# Side-chain substitutions in a minibinder for a bacterial DNA repair methyltransferase

The target, a bacterial methylated-DNA--protein-cysteine methyltransferase: MIRIEERDERIVRVDFEQEFPEDEECEVAETACLWQAFTQLQEYLEGKRQTFELILHPEGTEFQKAAWQALMEIPYGETRTYKQQAESIGKPKALRAIGMANHRNPIPIFIPCHRVIGADGSLTGYGGGLQIKRTLLDLERRTLEKQRETELRKAAQ

The starting design, a minibinder of 65 residues: MKLLFFVLEDGSYLLAAFVKKGDRRYVYLTIGEDAESVEVEEVESPREQIRQFRELYREYLRRQQ

The two are predicted to dock like this:
Amino acid sequence: MIRIEERDERIVRVDFEQEFPEDEECEVAETACLWQAFTQLQEYLEGKRQTFELILHPEGTEFQKAAWQALMEIPYGETRTYKQQAESIGKPKALRAIGMANHRNPIPIFIPCHRVIGADGSLTGYGGGLQIKRTLLDLERRTLEKQRETELRKAAQ
Amino acid sequence: MKLLFFVLEDGSYLLAAFVKKGDRRYVYLTIGEDAESVEVEEVESPREQIRQFRELYREYLRRQQ
Repeated sequence: MIRIEERDERIVRVDFEQEFPEDEECEVAETACLWQAFTQLQEYLEGKRQTFELILHPEGTEFQKAAWQALMEIPYGETRTYKQQAESIGKPKALRAIGMANHRNPIPIFIPCHRVIGADGSLTGYGGGLQIKRTLLDLERRTLEKQRETELRKAAQ
Repeated sequence: MKLLFFVLEDGSYLLAAFVKKGDRRYVYLTIGEDAESVEVEEVESPREQIRQFRELYREYLRRQQ
């Protein structure tokens, strides 16, 4: 289960493995902001979207916000190491702090912390679990491979 | 308000509910396999829609193992 939270027409949080509320105080409500987030996530999961056009409002320290902004600069289908991310924000020795900031990313997927890996290629430190991180990386890789195969097929004509 | 059920191209499905609790607004969504094995009824009552979403999600969890 994925839960997307809005506040004041901005996306503020994405959580994995959330239970749907069992009480009756939950009212049905739809907003344009959540519709955009839902629709774009659906397109991304189908391999039909590679960039998000959403208004995100992640709350955190100035260091955390810098770390998360660096994540948003990693292109679809690419990865970076924790060291590369730390270097990109002018903090090349802050690897542990970068890893903690990524683990506390309030808006995973839309802020692509799944695109940061260990220097040896290992998957570590994903707040939603390593299975989800692997699934997202595989989705992005397969989407680009399919696109390349289509282009090669067209070029062979 | 909606309970949403989308059949995807590979025969899987996406199930979503847009809800409000107090001043907080959410969409809950899950992706299940085999949309043809899922029975979704159109209901107008928000209470019945939430109940159906819960049951569909429980069935999804049972099928994972």

The site on the target had three parts: a strand running from I2 to R7, a long, acidic loop that included F20, P21 and C26, and a helical face displaying L34, W35, F38, L41 and Q42. The starting binder met them with three strands and a helix. Its third strand paired with the target strand, its second formed backbone hydrogen bonds with the loop, and its helix lay against that loop too. Side chains from all three binder strands reached the target's helical face.

The structures here were modeled, not measured, so every effect on binding is a prediction. Each variant was made from, and compared with, the best design up to that point, called the parent sequence.

Variant 1. Y26H put a smaller ring in the binder's third strand, where tyrosine had rested against target R3 and E5. The variant scored below the parent sequence and was dropped. It could not be placed reliably on the target, so its contacts were unknown. Histidine may have covered those two long side chains less well than tyrosine.

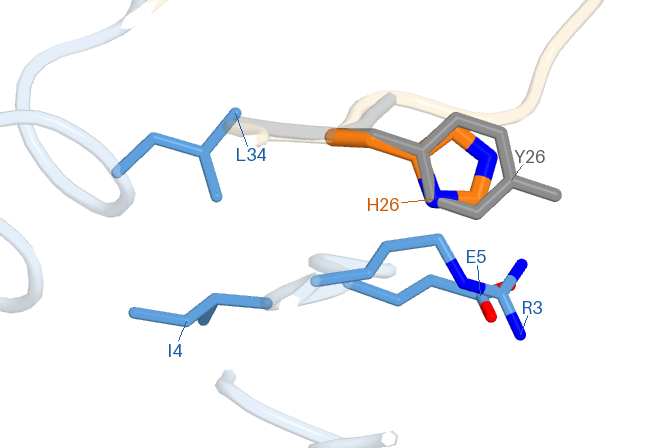
Binder substitution Y26H, with the old side chain in gray, the new one in orange, and target residues R3, I4, E5 and L34 in blue. Throughout, dashed lines are the polar contacts of just the one model drawn; only those that persist from model to model count as bonds in the text.

Variant 2. In the binder's helix, R54 touched target F20 and E22 and hydrogen-bonded to the backbone of P21 and D23. R54K, which preserved the positive charge, scored about level with the parent sequence and was not kept. Lysine retained only the contact with target F20, suggesting that arginine's hydrogen bonds added little on balance.

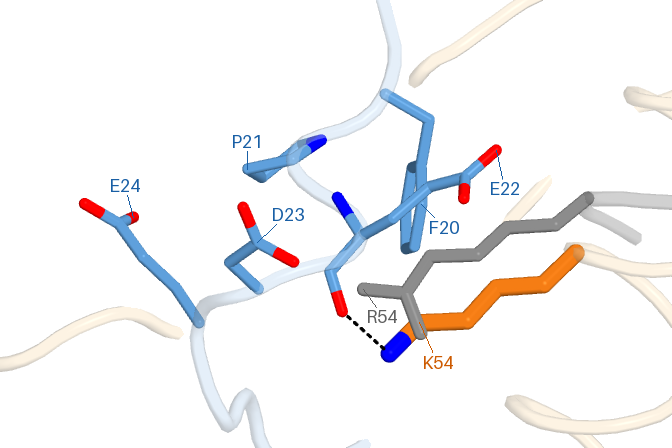
R54K beside the target loop from F20 to E24.

Variant 3. L29D placed an acid in the binder's third strand, where leucine had paired with the backbone of target I2 and nestled among I2, I4 and L41. The result was a far poorer predicted binder, with no dependable model of the complex. Burying a charge among hydrocarbon side chains means stripping away its water, which probably accounted for the loss.

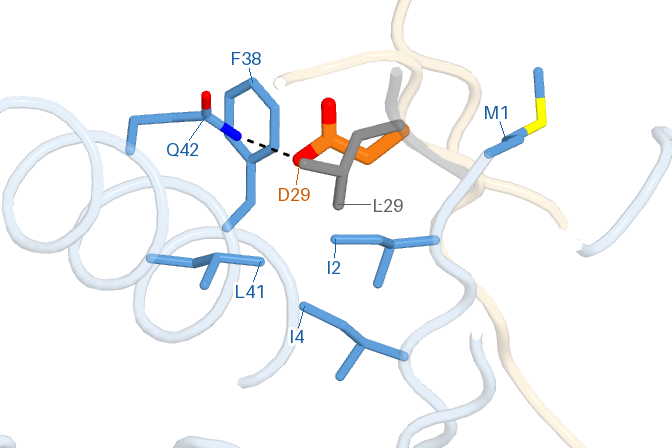
L29D among target I2, I4, F38 and L41.

Variant 4. R54N swapped the binder arginine that reached target F20 through D23 for a short, neutral amide. Predicted binding was essentially unchanged, and the parent sequence stood. Asparagine touched target F20 and hydrogen-bonded to its backbone and to E22, while several contacts shifted elsewhere. Neither length nor positive charge seemed necessary here.

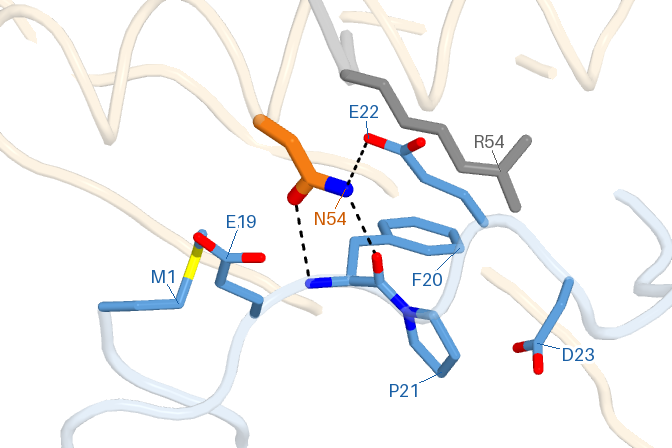
R54N with target F20, P21, E22 and D23.

Variant 5. R58E reversed the charge of a binder helix residue that only grazed target E22. This variant scored about the same as the parent sequence and was set aside. Glutamate found no lasting partner, although salt bridges appeared from binder K21 to target E25 and from binder R51 to target D23. Position 58 was probably too peripheral for its charge to matter.

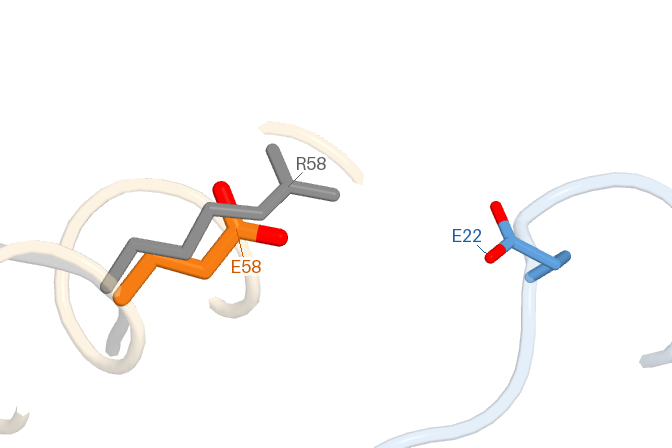
R58E near target E22.

Variant 6. M1L changed the binder's first residue, which had made glancing contact with target E30. It was neither a better nor a poorer predicted binder, so methionine stayed. Leucine brushed the same residue just as lightly, as might be expected of a chain end at the edge of an interface.

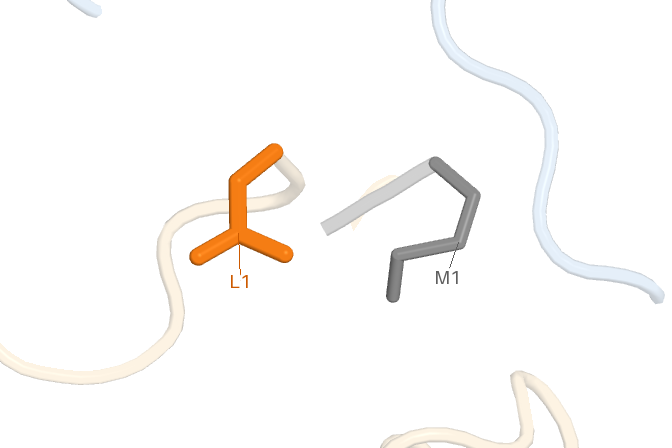
M1L, with the old binder overlaid on the new pose and no target residue near enough to draw.

Variant 7. R58N put a neutral side chain where binder R58 had skimmed target E22. The variant roughly tied with the parent sequence and was not adopted. Asparagine made no consistent target contact, and the salt bridge from binder E9 to target K48 disappeared. With positive, negative and neutral residues faring alike, position 58 appeared to contribute little.

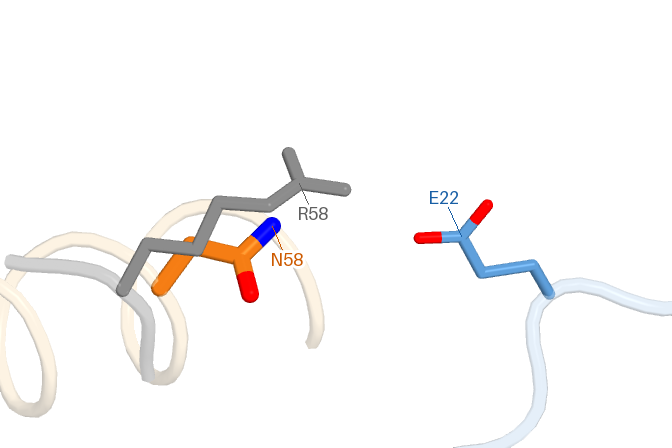
R58N and nearby target E22.

Variant 8. K21I replaced a lysine in the binder's second strand, the salt-bridge partner of target D23, with a branched hydrophobic residue. It scored above the parent sequence and took its place. Isoleucine lay against target P21, E24 and C26, and binder R54 gained a hydrogen bond to the backbone of target E24. Even an acidic loop offers nonpolar surface, and covering it was probably worth more than a salt bridge competing with water.

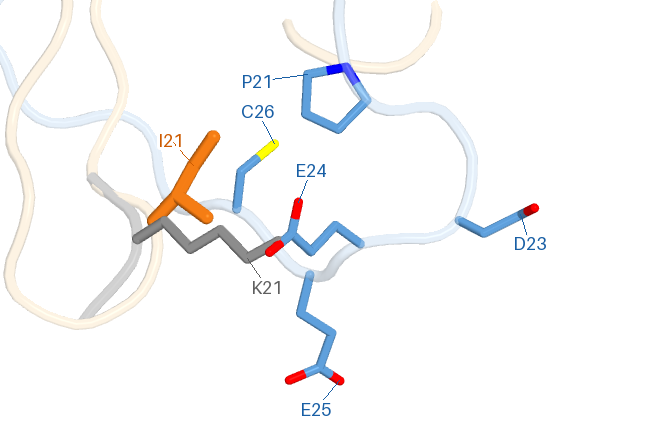
K21I against target P21, D23, E24 and C26.

Variant 9. V19M lengthened a side chain on the same binder strand, where valine touched target F20 and C26. This was a poorer predicted binder, and valine was retained. Methionine reached F20 but not C26. Binder I31 also lost contact with target L45, and binder R54 lost its hydrogen bond to target E24. Compact, strand-favoring valine may have fitted beneath the loop more neatly.

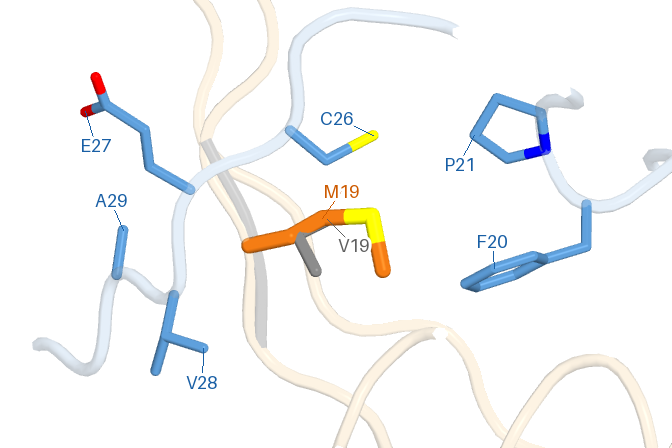
V19M with target F20, P21, C26 and V28.

Variant 10. F6H introduced a polar ring in the binder's first strand, where phenylalanine leaned on target F38 and Q42. The prediction hardly moved, leaving the parent sequence in place. Histidine gave up the F38 contact but stayed against Q42 and hydrogen-bonded to it, so one interaction may have compensated for the other.

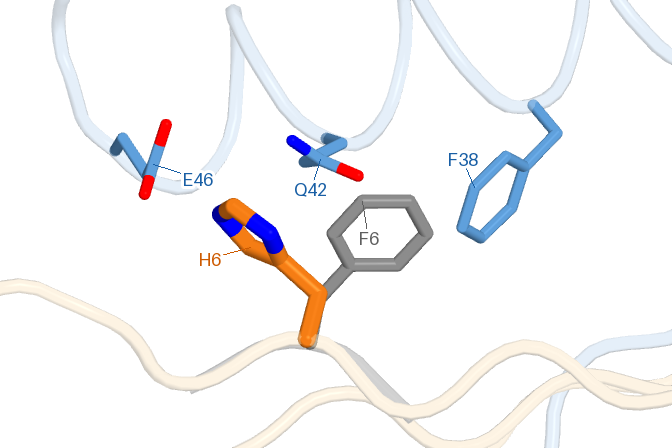
F6H facing target F38, Q42 and E46.

Variant 11. L4P altered a binder loop residue that sat against target W35 and F38. The variant was a far better predicted binder, and L4P+K21I became the parent sequence. Proline touched the same two aromatic residues. Binder L14 newly reached target L45 and binder L29 reached target F38, while some polar contacts were lost, including the salt bridge from binder E9 to target K48. The contacts alone did not explain so large a gain. Proline restricts the backbone and may have held the loop in a shape suited to those rings.

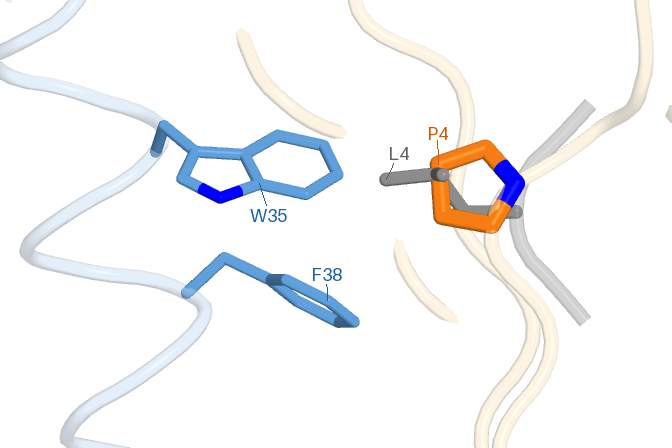
L4P next to target W35 and F38.

Variant 12. R25N changed a residue of the binder's third strand whose backbone hydrogen-bonded to target E6. It scored on a par with the parent sequence and was not carried forward. Asparagine preserved the pairing and added a contact with target T31. Because the pairing ran through the backbone, it presumably had little need of arginine's side chain.

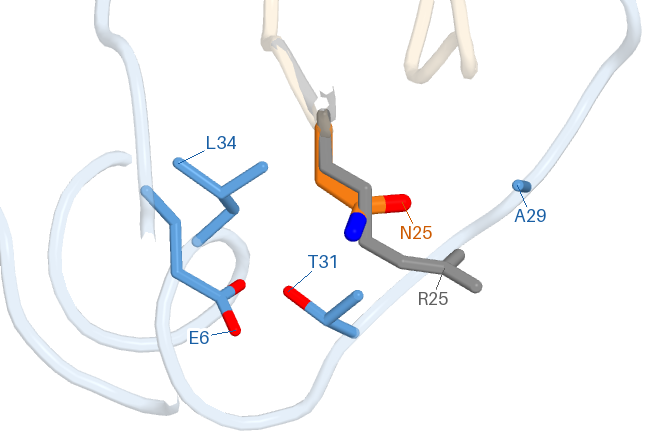
R25N with target E6, A29, T31 and L34.

Variant 13. Binder V27 paired with the backbone of target I4, and its side chain met I4 and L34. V27Y put a large aromatic ring there and scored far below the parent sequence. Tyrosine kept those contacts and extended to target A37 and F38, but binder L29 lost touch with target L41. The ring probably crowded the space between the binder's sheet and the target helix, so touching more residues did not mean fitting better.

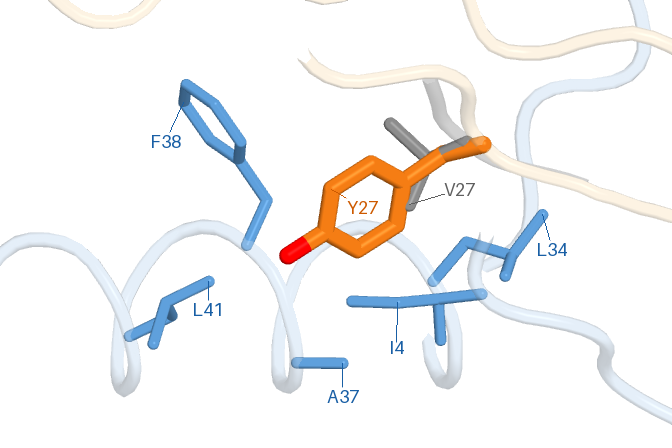
V27Y among target I4, L34, A37, F38 and L41.

Variant 14. L29I moved the branch point of a binder side chain that was then in contact with target I2, F38 and L41. A better predicted binder resulted, making L4P+K21I+L29I the parent sequence. Isoleucine kept the backbone pairing with target I2 while its side chain settled against I4 and F38. Binder I31 picked up target I2, and binder E9 regained its salt bridge to target K48. Branching close to the backbone favors strands, which may have steadied the pairing without adding bulk.

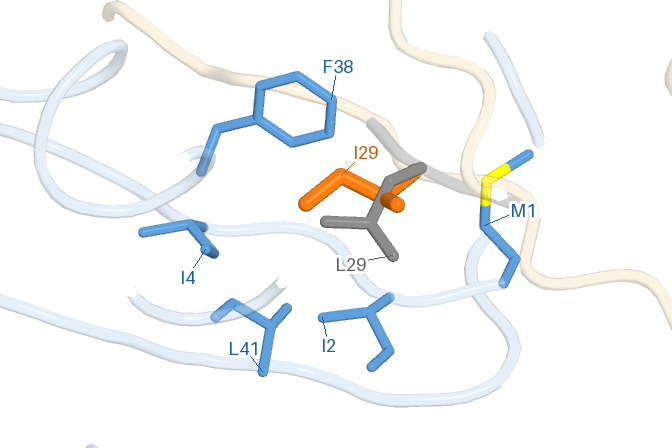
L29I with target I2, I4, F38 and L41.

Variant 15. F6R exchanged the binder ring lying against target F38 and Q42 for a long, positively charged side chain. The variant scored much like the parent sequence, which kept its phenylalanine. Arginine touched both of the same residues, perhaps because its hydrocarbon stem and flat tip could stand in for the ring.

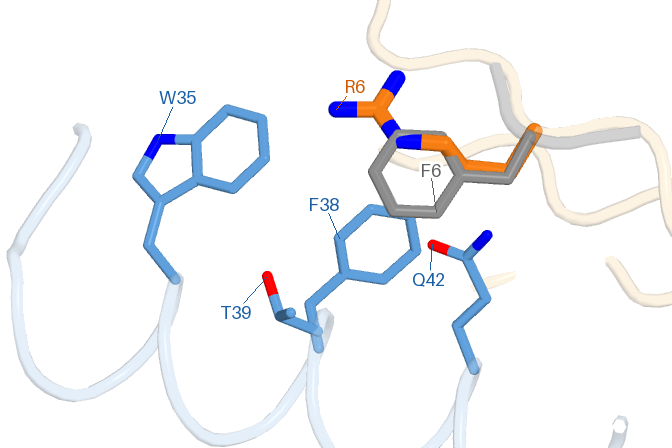
F6R alongside target W35, F38, T39 and Q42.

Variant 16. I29Y enlarged the binder residue that paired with target I2 and touched I4 and F38. It was a far poorer predicted binder, so isoleucine remained. Tyrosine maintained the pairing and contacted target I2, I4, F38 and L41, but binder E9, L14 and I31 lost their respective contacts with target K48, L45 and I2. As at binder position 27, the extra bulk seemed to push neighboring parts of the interface apart.

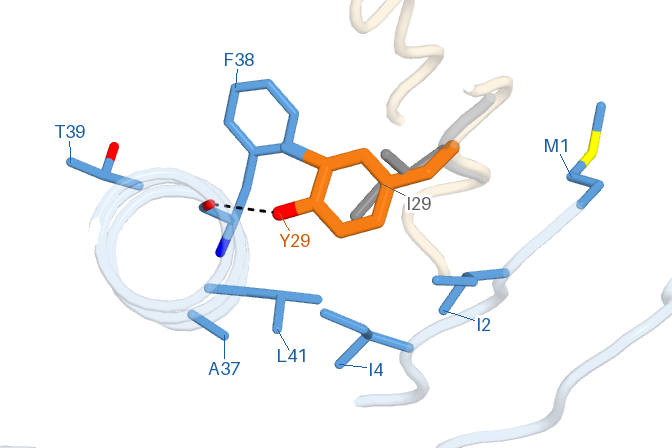
I29Y amid target I2, I4, A37, F38 and L41.

Variant 17. F53M put a flexible side chain in the binder's helix, where phenylalanine had touched target M1 and F20. Predicted binding stayed about the same, and the substitution was not kept. Methionine held on to target F20 but not M1, suggesting that a nonaromatic, hydrophobic contact with F20 was enough.

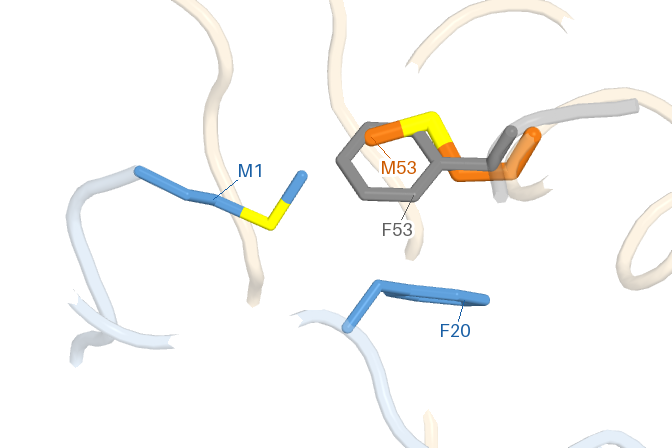
F53M near target M1 and F20.

The best design overall was variant 14, carrying L4P+K21I+L29I. It scored far above the starting design, and its interface was modeled with confidence.

Its sequence: MKLPFFVLEDGSYLLAAFVKIGDRRYVYITIGEDAESVEVEEVESPREQIRQFRELYREYLRRQQ

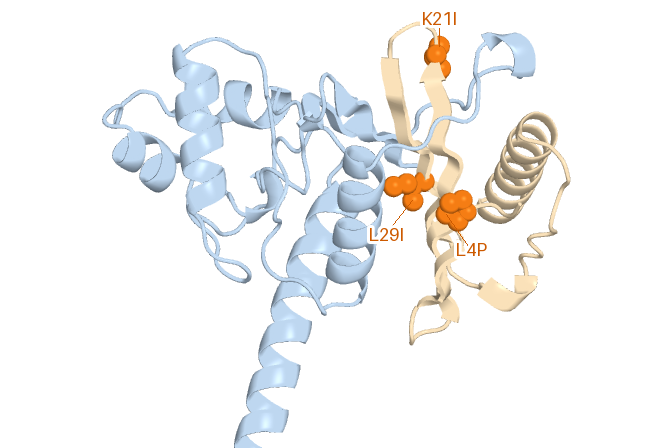
The whole final complex, with the target in pale blue, the binder in pale orange and the side chains changed by L4P+K21I+L29I as orange spheres.

For this target, the predictions favored a binder that paired backbones on two fronts and filled the adjoining space with compact nonpolar side chains. Binder positions 25, 27 and 29 paired with target E6, I4 and I2, while binder positions 18 and 20 paired with target A29 and E27. In the third strand, the preferred residues were valine at 27 and isoleucine at 29. Tyrosine at either position and aspartate at 29 carried large predicted penalties and are the main choices to avoid. At binder position 26, on the strand's other face, tyrosine was preferred to histidine.

On the target helix, the modeled interface centered on F38, surrounded by binder P4, F6, L14, A16, F18 and I29. Proline at position 4, against target W35 and F38, gave the largest predicted gain. At the target loop, the predictions favored branched hydrophobic residues despite the many acids nearby: isoleucine over lysine at binder position 21, and valine over methionine at 19.

Binder positions 1, 6, 25, 53, 54 and 58 tolerated the substitutions tried, including several changes of charge, and individual salt bridges came and went without tracking the outcome. What the predictions favored most was an intact strand pairing, backed by hydrophobic side chains sized to fit the space available.